Researcher: The target is a C1q domain-containing protein from the mussel Mytilus, possibly just one domain of it, and the binder is a nanobody, numbered sequentially along its chain.

Target sequence: MSQLHTHMILKYDTVELNHGNGYNKNSGMFTAPVTGLYMFFVTNNADDYTTISFKVVKNNVVKNQGISDAISTGARLSVTLATPVPLVSGDTVSVLISYLRAKHAYGLTSDHIHDECSFSGYKIN

Starting nanobody: QVQLQESGGGLVQAGGSLRLSCAASAALSGLVAYGWYRQAPGKERAAAAAAGTGGYAYAADSVKGRFTISRDNAKNTVYLQMNSLKPEDTAVYYCAAFFNDRGTSLYWGQGTQVTVSS

In silico complex, binder last:
């Protein structure tokens, strides 16, 4: 049984980076390999009757927030949050769950989120 | 394929204003993120301003309070409003845009010259 708690770091299996290998799938942390402006694309999918609220965080500072709210629908909802984040080499970026609600218990498992979610990071020269 | 065409550059006196335009060949409903980069003589290209989802925007410290990024969906155009221009703002300005048209793709414009005289 997987459990998603508020303030948990989401760990993405689907990751696309245009520069370097800064994402650690075991920790869910991106570490900037070089200084620059990065555009992060975080896609989260709420299963039917599920709400997922999440934050993009740089070095413990919230930079953006998003919500995928399918609580009243029998259809999944995918949301992509795009966040420009200036990073110095060594800065970290992660995605935190801030709220998770489901009408049905099965909507609380990471399996529903895991397969249809992604983390992409693009360093824009 | 999306094409980006910049316009509005030119020569301006210090303290003046310019508005750069970046016309897209596709509807902005597919635009996920966009920004303006600049390259001054002898320097690397650097971000001036960028916007993501929901109007979330970044501006470099050197341009905060002077530059404003915006979009007009009806005209398929994004803008950079540059006020209180300084000679150090002299650069080639490039539009960059991420469109979600088979996954997220990054497109660049050709650049437009801005020259600020003292």
């Amino acid at each position: 049984m997987s459990q998603l708690h508020t303030h948990m770091i989401l760990k993405y299996d689907t990751v696309e980076l245009n520069h370097g290998n800064g994402y650690n799938k075991n920790s869910g942390m991106f570490t900037a390999p070089v200084t620059g402006l990065y555009m992060f694309f975080v896609t989260n999918n709420a299963d039917d009757y599920t709400t997922i609220s999440f934050k993009v965080v740089k070095n413990n500072v919230v930079k953006n927030q998003g919500i995928s709210d399918a609580i009243s629908t029998g259809a999944r909802l995918s949301v992509t949050l795009a966040t420009p984040v200036p990073l110095v080499s060594g800065d970290t970026v992660s995605v935190l769950i801030s709220y998770l609600r489901a009408k049905h218990a099965y909507g609380l498992t990471s399996d529903h989120i895991h397969d249809e979610c992604s983390f992409s990071g693009y360093k824009i020269n | 394929q999306v094409q980006l065409q910049e316009s509005g550059g030119g020569l301006v006196q210090a303290g003046g204003s310019l508005r750069l335009s970046c016309a897209a060949s596709a509807a902005l409903s597919g635009l996920v993120a966009y920004g303006w980069y600049r390259q001054a003589p002898g320097k690397e290209r650097a971000a001036a301003a960028a916007a993501g989802t929901g109007g979330y925007a970044y501006a470099a410290d050197s341009v905060k309070g002077r530059f404003t990024i915006s979009r007009d969906n009806a005209k398929n155009t994004v803008y950079l409003q540059m006020n209180s221009l300084k000679p150090e703002d002299t650069a080639v300005y490039y539009c960059a845009a991420f469109f979600n048209d088979r996954g997220t793709s990054l497109y660049w414009g050709q650049g437009t010259q801005v020259t600020v005289s003292s």

Where is the site?

Modeller: It is a largely hydrophobic stretch of strands, including the target's Leu37, Met39, Phe41 and Thr80 through Pro84. Lys63 and Asn64 add polar groups, and Ile124 and Asn125 lie in a loop at the chain's end. All the structures and binding effects here are computed rather than measured.

Researcher: What does Y58R, in CDR2, do?

Modeller: Predicted affinity is far lower. The binder's Tyr58 rests against the target's Leu37, Pro84 and Pro86, a nonpolar patch that probably offers little to a charged group. The arginine mutant has no reliable pose, so that explanation is only an inference. We keep the starting sequence as parent.

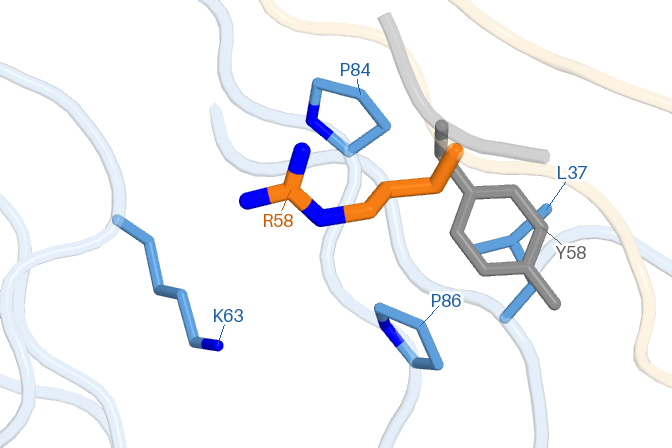
Y58R is shown with the target's Leu37, Lys63, Pro84 and Pro86, with the old side chain gray, the new one orange and target residues blue. Dashes in these pictures mark polar contacts in a single prediction; some don't hold up in repeat predictions, and the text doesn't count them.

Researcher: And T104L, in CDR3?

Modeller: This mutant is predicted to bind better. Threonine touches the target's Phe41, while leucine reaches Tyr122 as well. A fully nonpolar side chain plausibly suits these aromatic rings, even though the binder's Tyr56 loses its hydrogen bond to the target's Lys63 backbone. T104L joins the parent sequence.

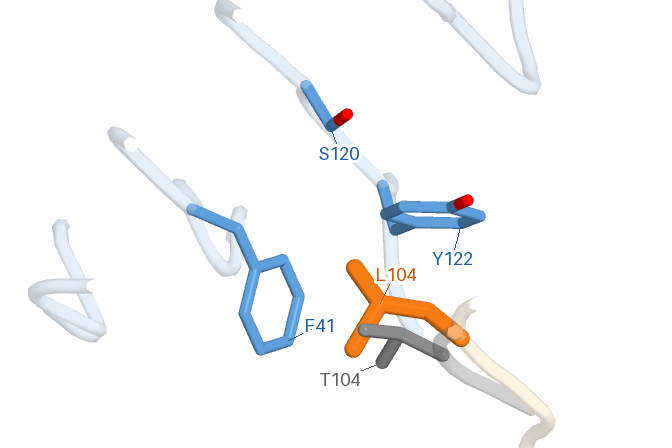
T104L is shown with the target's Phe41, Ser120 and Tyr122.

Researcher: What about T53D, in CDR2?

Modeller: It is predicted to bind worse. The binder's Thr53 hydrogen-bonds to the target's Ala82 backbone through both its hydroxyl and its main chain, bonds to Asn64 through its main chain, and lies against Leu81. Aspartate only grazes Asn64, Thr80 and Ala82. A carboxylate cannot donate a hydrogen bond as the hydroxyl does, which may explain the loss. Threonine stays.

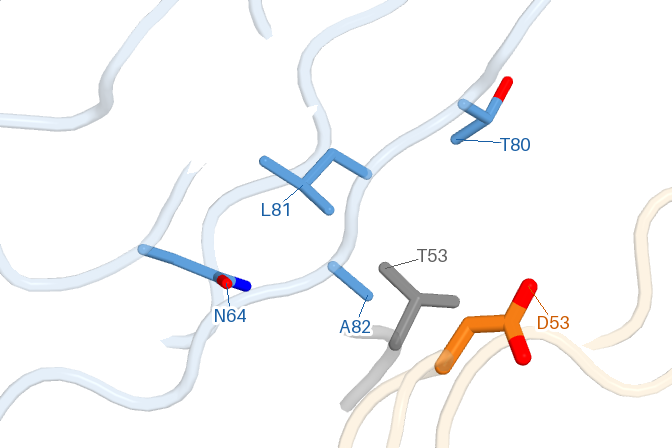
T53D is shown with the target's Asn64, Thr80, Leu81 and Ala82.

Researcher: How does N100F fare, in CDR3?

Modeller: Predicted affinity is about the same. The binder's Asn100 has no consistent contact, and phenylalanine reaches the target's Thr80. That small, partly polar partner may offer a ring too little to matter, and the mutation is not kept.

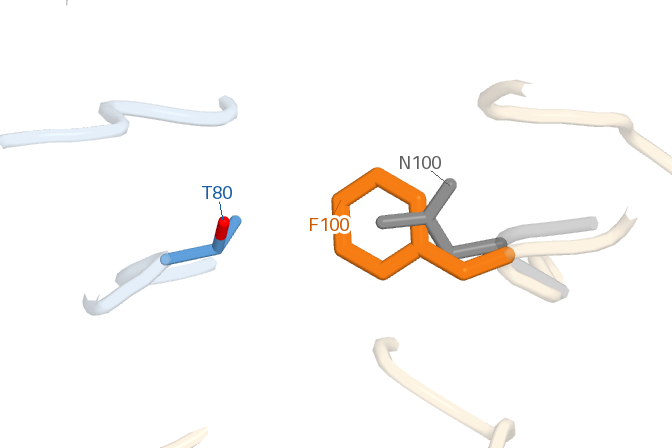
N100F is shown with the target's Thr80.

Researcher: What happens with T53S?

Modeller: The prediction for binding hardly moves. Serine preserves the hydrogen bonds to the target's Ala82 and the contact with Leu81, though the main-chain bond to Asn64 drops out. This suggests that the hydroxyl matters more than threonine's methyl group. The parent sequence is unchanged.

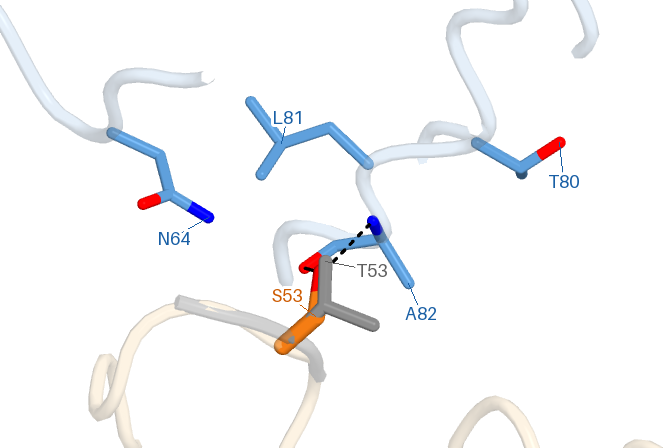
T53S is shown with the target's Asn64, Thr80, Leu81 and Ala82.

Researcher: And V32A, in CDR1?

Modeller: It is predicted to bind about as well as the parent sequence. Alanine still touches the target's Phe41, so valine's extra carbons seem dispensable. In the framework, the binder's Tyr37 gains contact with the target's Leu37, and its Arg45 backbone bonds to the target's Asn125, while Thr53 slips off the target's Leu81. We retain valine.

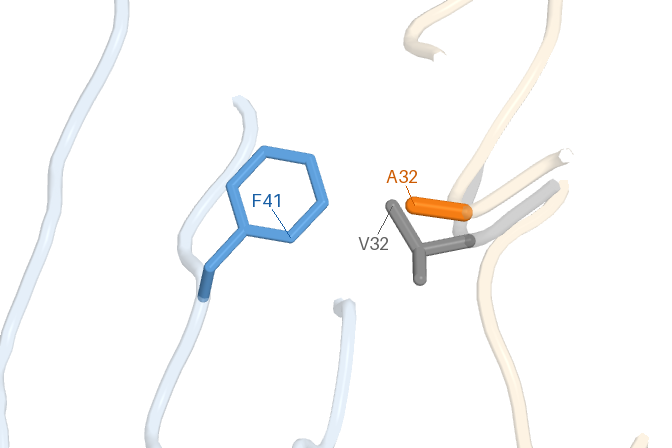
V32A is shown with the target's Phe41.

Researcher: What if T53S is combined with A57T, also in CDR2?

Modeller: Predicted affinity is essentially unchanged. Serine here reproduces threonine's contacts with the target's Asn64, Leu81 and Ala82. The binder's Ala57 has no lasting contact, and Thr57 merely brushes the target's Pro84, which the binder's Ala50 stops touching. Neither mutation is carried forward from this mutant.

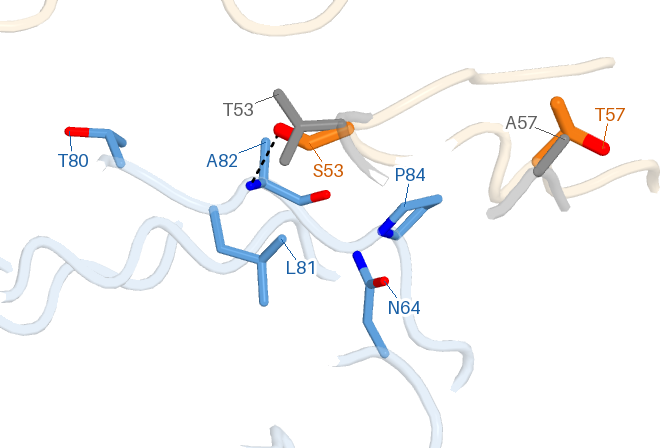
T53S and A57T are shown with the target's Asn64, Thr80, Leu81, Ala82 and Pro84.

Researcher: How about Y58L?

Modeller: Binding is predicted to be similar. Leucine covers the target's Leu37, Pro84 and Pro86 as tyrosine does, and adds Val85, so the patch apparently does not require a ring. Elsewhere the binder gains contacts with the target's Thr80 and Asn125 but loses some with Ile124, Pro84 and Met39. The parent sequence keeps tyrosine.

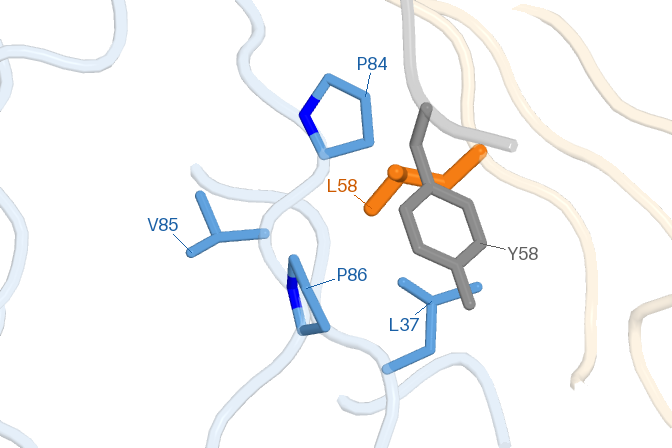
Y58L is shown with the target's Leu37, Pro84, Val85 and Pro86.

Researcher: What does Y56S do, in CDR2?

Modeller: Predicted affinity is higher. Tyrosine lies against the target's Lys63, Thr83 and Pro84, whereas serine touches Asn64 and hydrogen-bonds to it and to the Ala82 backbone. The binder's Ala50 and Thr53 lose their packing against the target's Pro84 and Leu81, respectively. The gain could come from the new bonds or from removing a bulky ring at this partly polar edge. Y56S is carried forward.

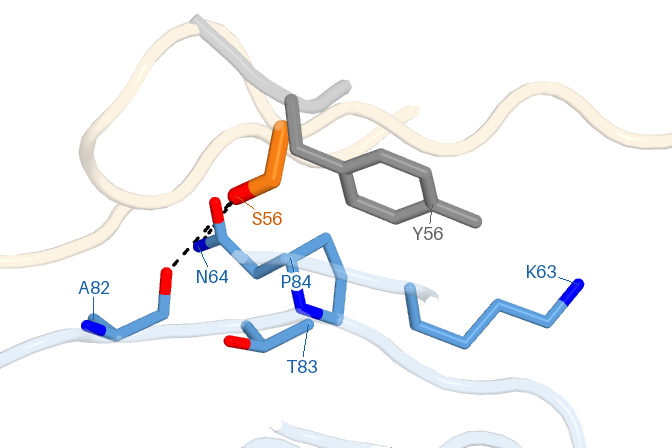
Y56S is shown with the target's Lys63, Asn64, Ala82, Thr83 and Pro84.

Researcher: And A57T together with Y58G?

Modeller: The pair is predicted to bind better. Position 57 only skims the target's Pro84 either way, and glycine gives up most of tyrosine's contact with Leu37, Pro84 and Pro86. In the framework, however, the binder's Ala46 now meets the target's Asn125, and Ala47 settles against Ile124 with a hydrogen bond between their backbones. The binder's Ser56 loses packing with the target's Asn64, and Phe98 with Met39 and Tyr122.

Removing the ring may let the framework sit closer, but the two mutations arrive together, so neither alone gets the credit. Both enter the parent sequence.

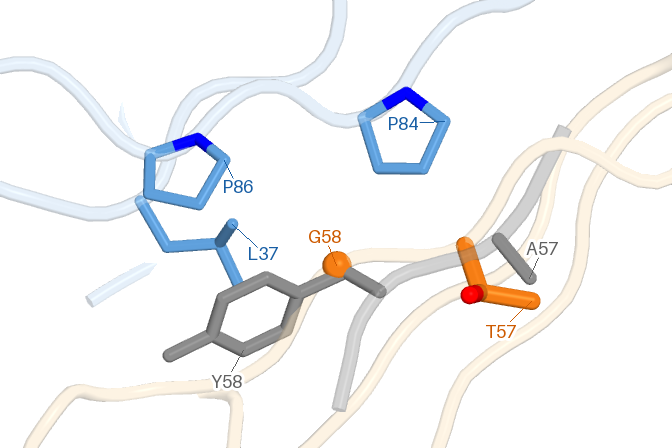
Y58G and A57T are shown with the target's Leu37, Pro84 and Pro86.

Researcher: What about G58L with L104A?

Modeller: Predicted affinity is lower. Leu58 makes fuller contact than glycine, reaching the target's Leu37, Pro84 and Val85, but Ala104 loses leucine's hold on Phe41. The binder's Ser56 trades its bond to the target's Ala82 for contact with Pro84, Thr53 loses a bond to Asn64, and Ala46 leaves Asn125. Added bulk at 58, missing bulk at 104, or both could be responsible. Neither is kept.

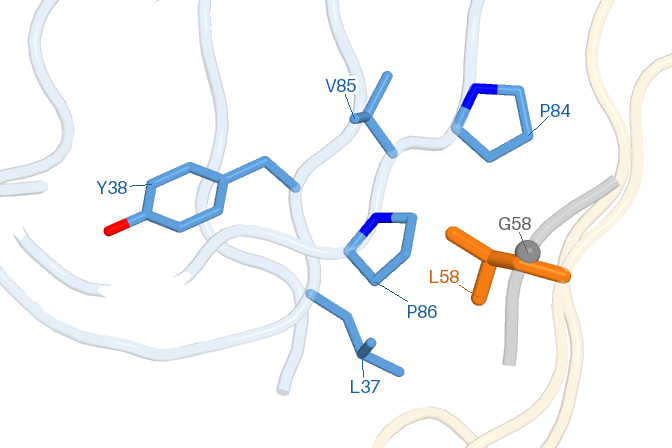
G58L is shown with the target's Leu37, Tyr38, Pro84, Val85 and Pro86.

Researcher: How does T57I compare?

Modeller: There is no clear change in predicted affinity. Isoleucine, like threonine, has only glancing contact with the target's Pro84, so replacing the hydroxyl with hydrocarbon probably buries little new surface. Threonine remains.

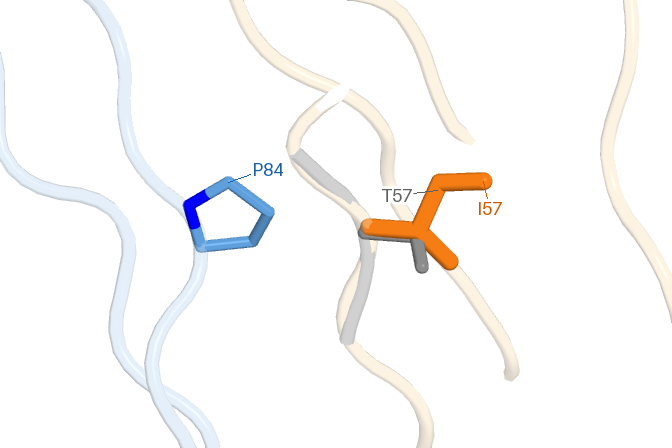
T57I is shown with the target's Pro84.

Researcher: And S56K?

Modeller: This mutant is predicted to bind on a par with the parent sequence. Lysine gives up serine's hydrogen bond to the target's Ala82 backbone and lies along Asn64 and Pro84 instead. That bond therefore looks replaceable, and the earlier gain may owe more to losing tyrosine's ring. We stay with serine.

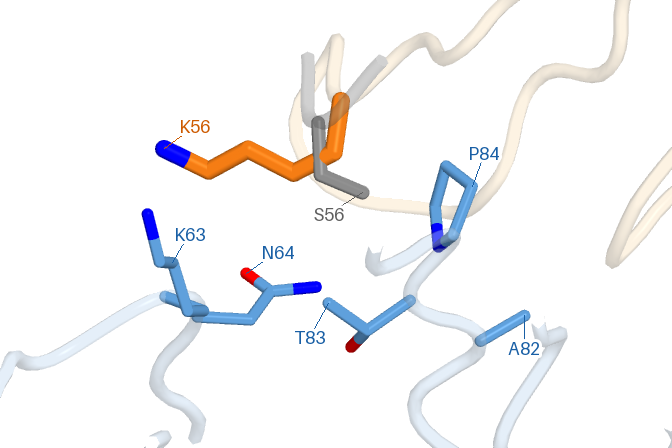
S56K is shown with the target's Lys63, Asn64, Ala82, Thr83 and Pro84.

Researcher: What does L104V do?

Modeller: Predicted affinity holds roughly level. In the present parent sequence, leucine touches only the target's Phe41, while valine touches Phe41 and Tyr122. The binder's Val32 also reaches the target's Thr80 and Ala82, and Phe98 regains Met39, without an evident benefit. Valine resembles threonine in shape, which suggests that nonpolar character matters more than length here. Leucine stays.

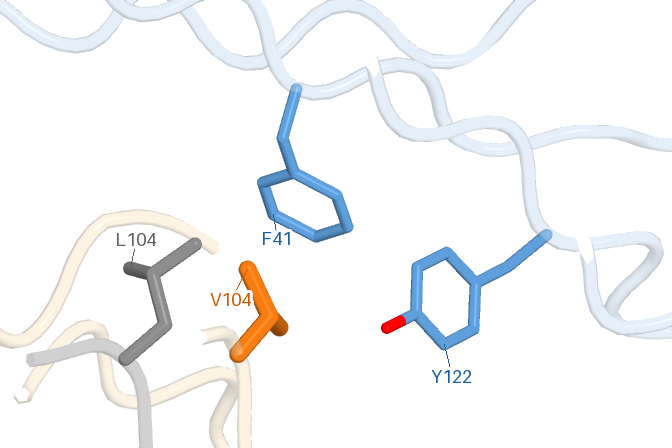
L104V is shown with the target's Phe41 and Tyr122, with the old binder laid onto the new pose.

Researcher: What about S56D?

Modeller: It is predicted to bind about equally well. Serine's bond to the target's Ala82 gives way to salt bridges with the target's Lys58 and Lys63, natural partners for a carboxylate. The binder also adopts a different pose, so this is more than a local exchange. With either charge tolerated at 56, neither seems preferred, and the parent sequence stands.

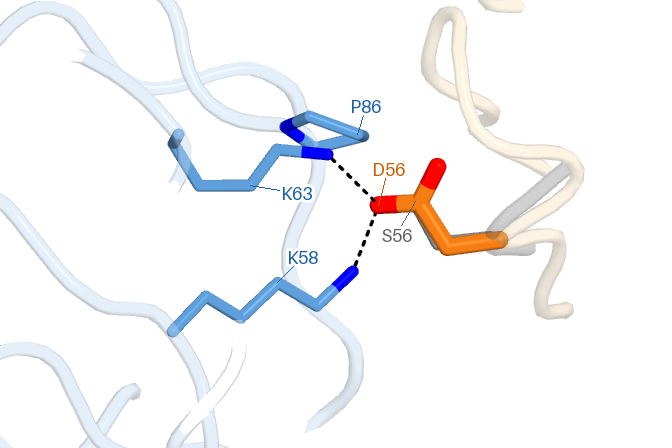
S56D is shown with the target's Lys58, Lys63 and Pro86, with the old binder laid onto the new pose.

Researcher: And G58M?

Modeller: This mutant is predicted to bind much worse. Methionine presses against the target's Leu37 and Pro84, which glycine scarcely reaches, and the binder's Thr53 and Phe98 gain packing with the target's Ala82 and Tyr122, respectively. But the binder's Ala46 leaves the target's Asn125, and Ala47 loses both its packing and its backbone bond with Ile124. In this parent sequence, a large side chain at 58 seems to prop the framework away from the target. Glycine is retained.

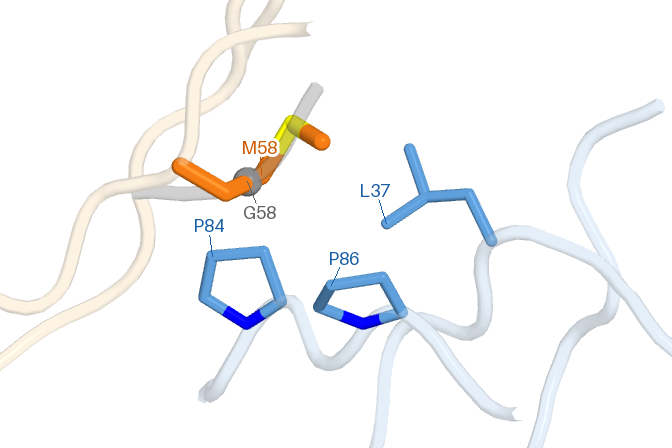
G58M is shown with the target's Leu37, Pro84 and Pro86.

Researcher: How does V32L fare?

Modeller: Predicted binding is little changed. Leucine keeps valine's contact with the target's Phe41 and extends to Thr80. Since alanine is also neutral, this position appears to accept aliphatic side chains of several sizes. The mutation is not adopted.

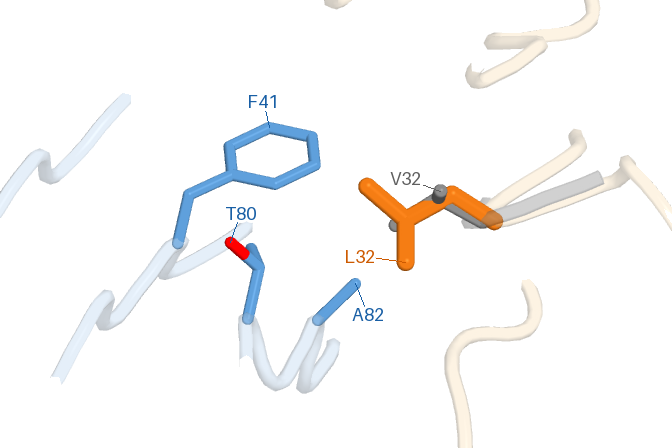
V32L is shown with the target's Phe41, Thr80 and Ala82.

Researcher: What happens with T53F?

Modeller: Predicted affinity is much lower. The parent's Thr53 hydrogen-bonds to the target's Asn64 and Ala82 and nestles against Leu81, whereas the phenylalanine mutant yields no dependable pose. The ring has no hydroxyl and is probably too large for a position so close to the target's backbone. We keep threonine.

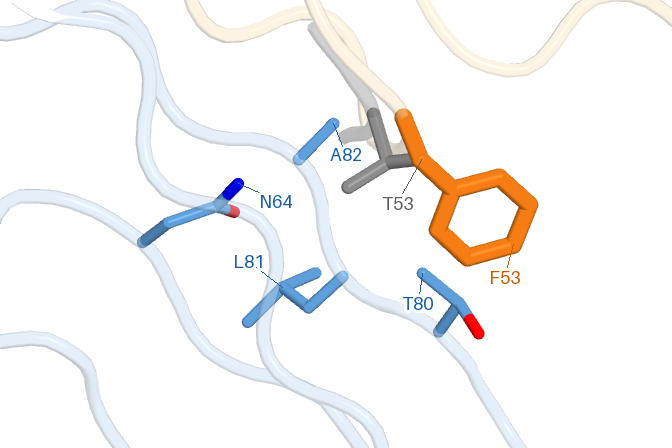
T53F is shown with the target's Asn64, Thr80, Leu81 and Ala82.

Researcher: Which design is best overall?

Modeller: The one carrying Y56S, A57T, Y58G and T104L. It is predicted to bind far better than the starting nanobody, and its interface is modelled with confidence.

Final sequence: QVQLQESGGGLVQAGGSLRLSCAASAALSGLVAYGWYRQAPGKERAAAAAAGTGGSTGAADSVKGRFTISRDNAKNTVYLQMNSLKPEDTAVYYCAAFFNDRGLSLYWGQGTQVTVSS

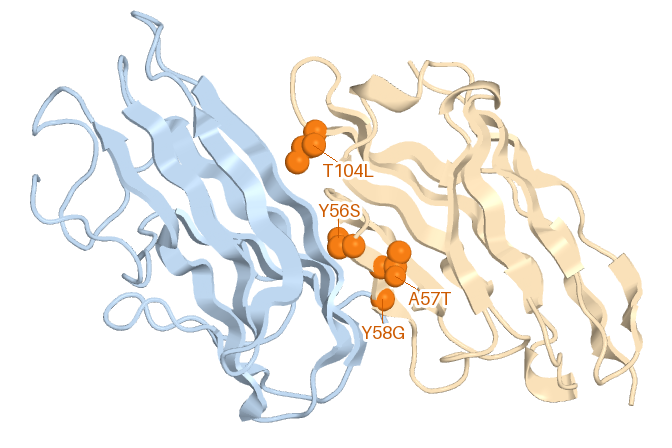
The whole final complex is shown with the target pale blue, the binder pale orange and the side chains that differ from the start as orange spheres.

Researcher: So what does this target want from a binder?

Modeller: The predictions favor a nonpolar cluster over the target's Phe41, formed by the binder's Val32, Ala33, Phe98 and Leu104, with Ala33 also covering Met39. Leucine or valine suits 104, and size matters little at 32. They favor threonine or serine at 53, hydrogen-bonded to the target's Ala82 backbone, and disfavor aspartate or phenylalanine there.

At 56, serine is favored over tyrosine, and lysine and aspartate do about as well as serine. Position 57 accepts threonine or isoleucine. In the final design, glycine at 58 appears to let the framework's Ala46 and Ala47 meet the target's Asn125 and Ile124, with the binder's Tyr37 also against Ile124. The predictions argue against arginine at 58, and against methionine once the framework sits this close. Extra contacts alone, such as those with the target's Thr80, bring no predicted gain.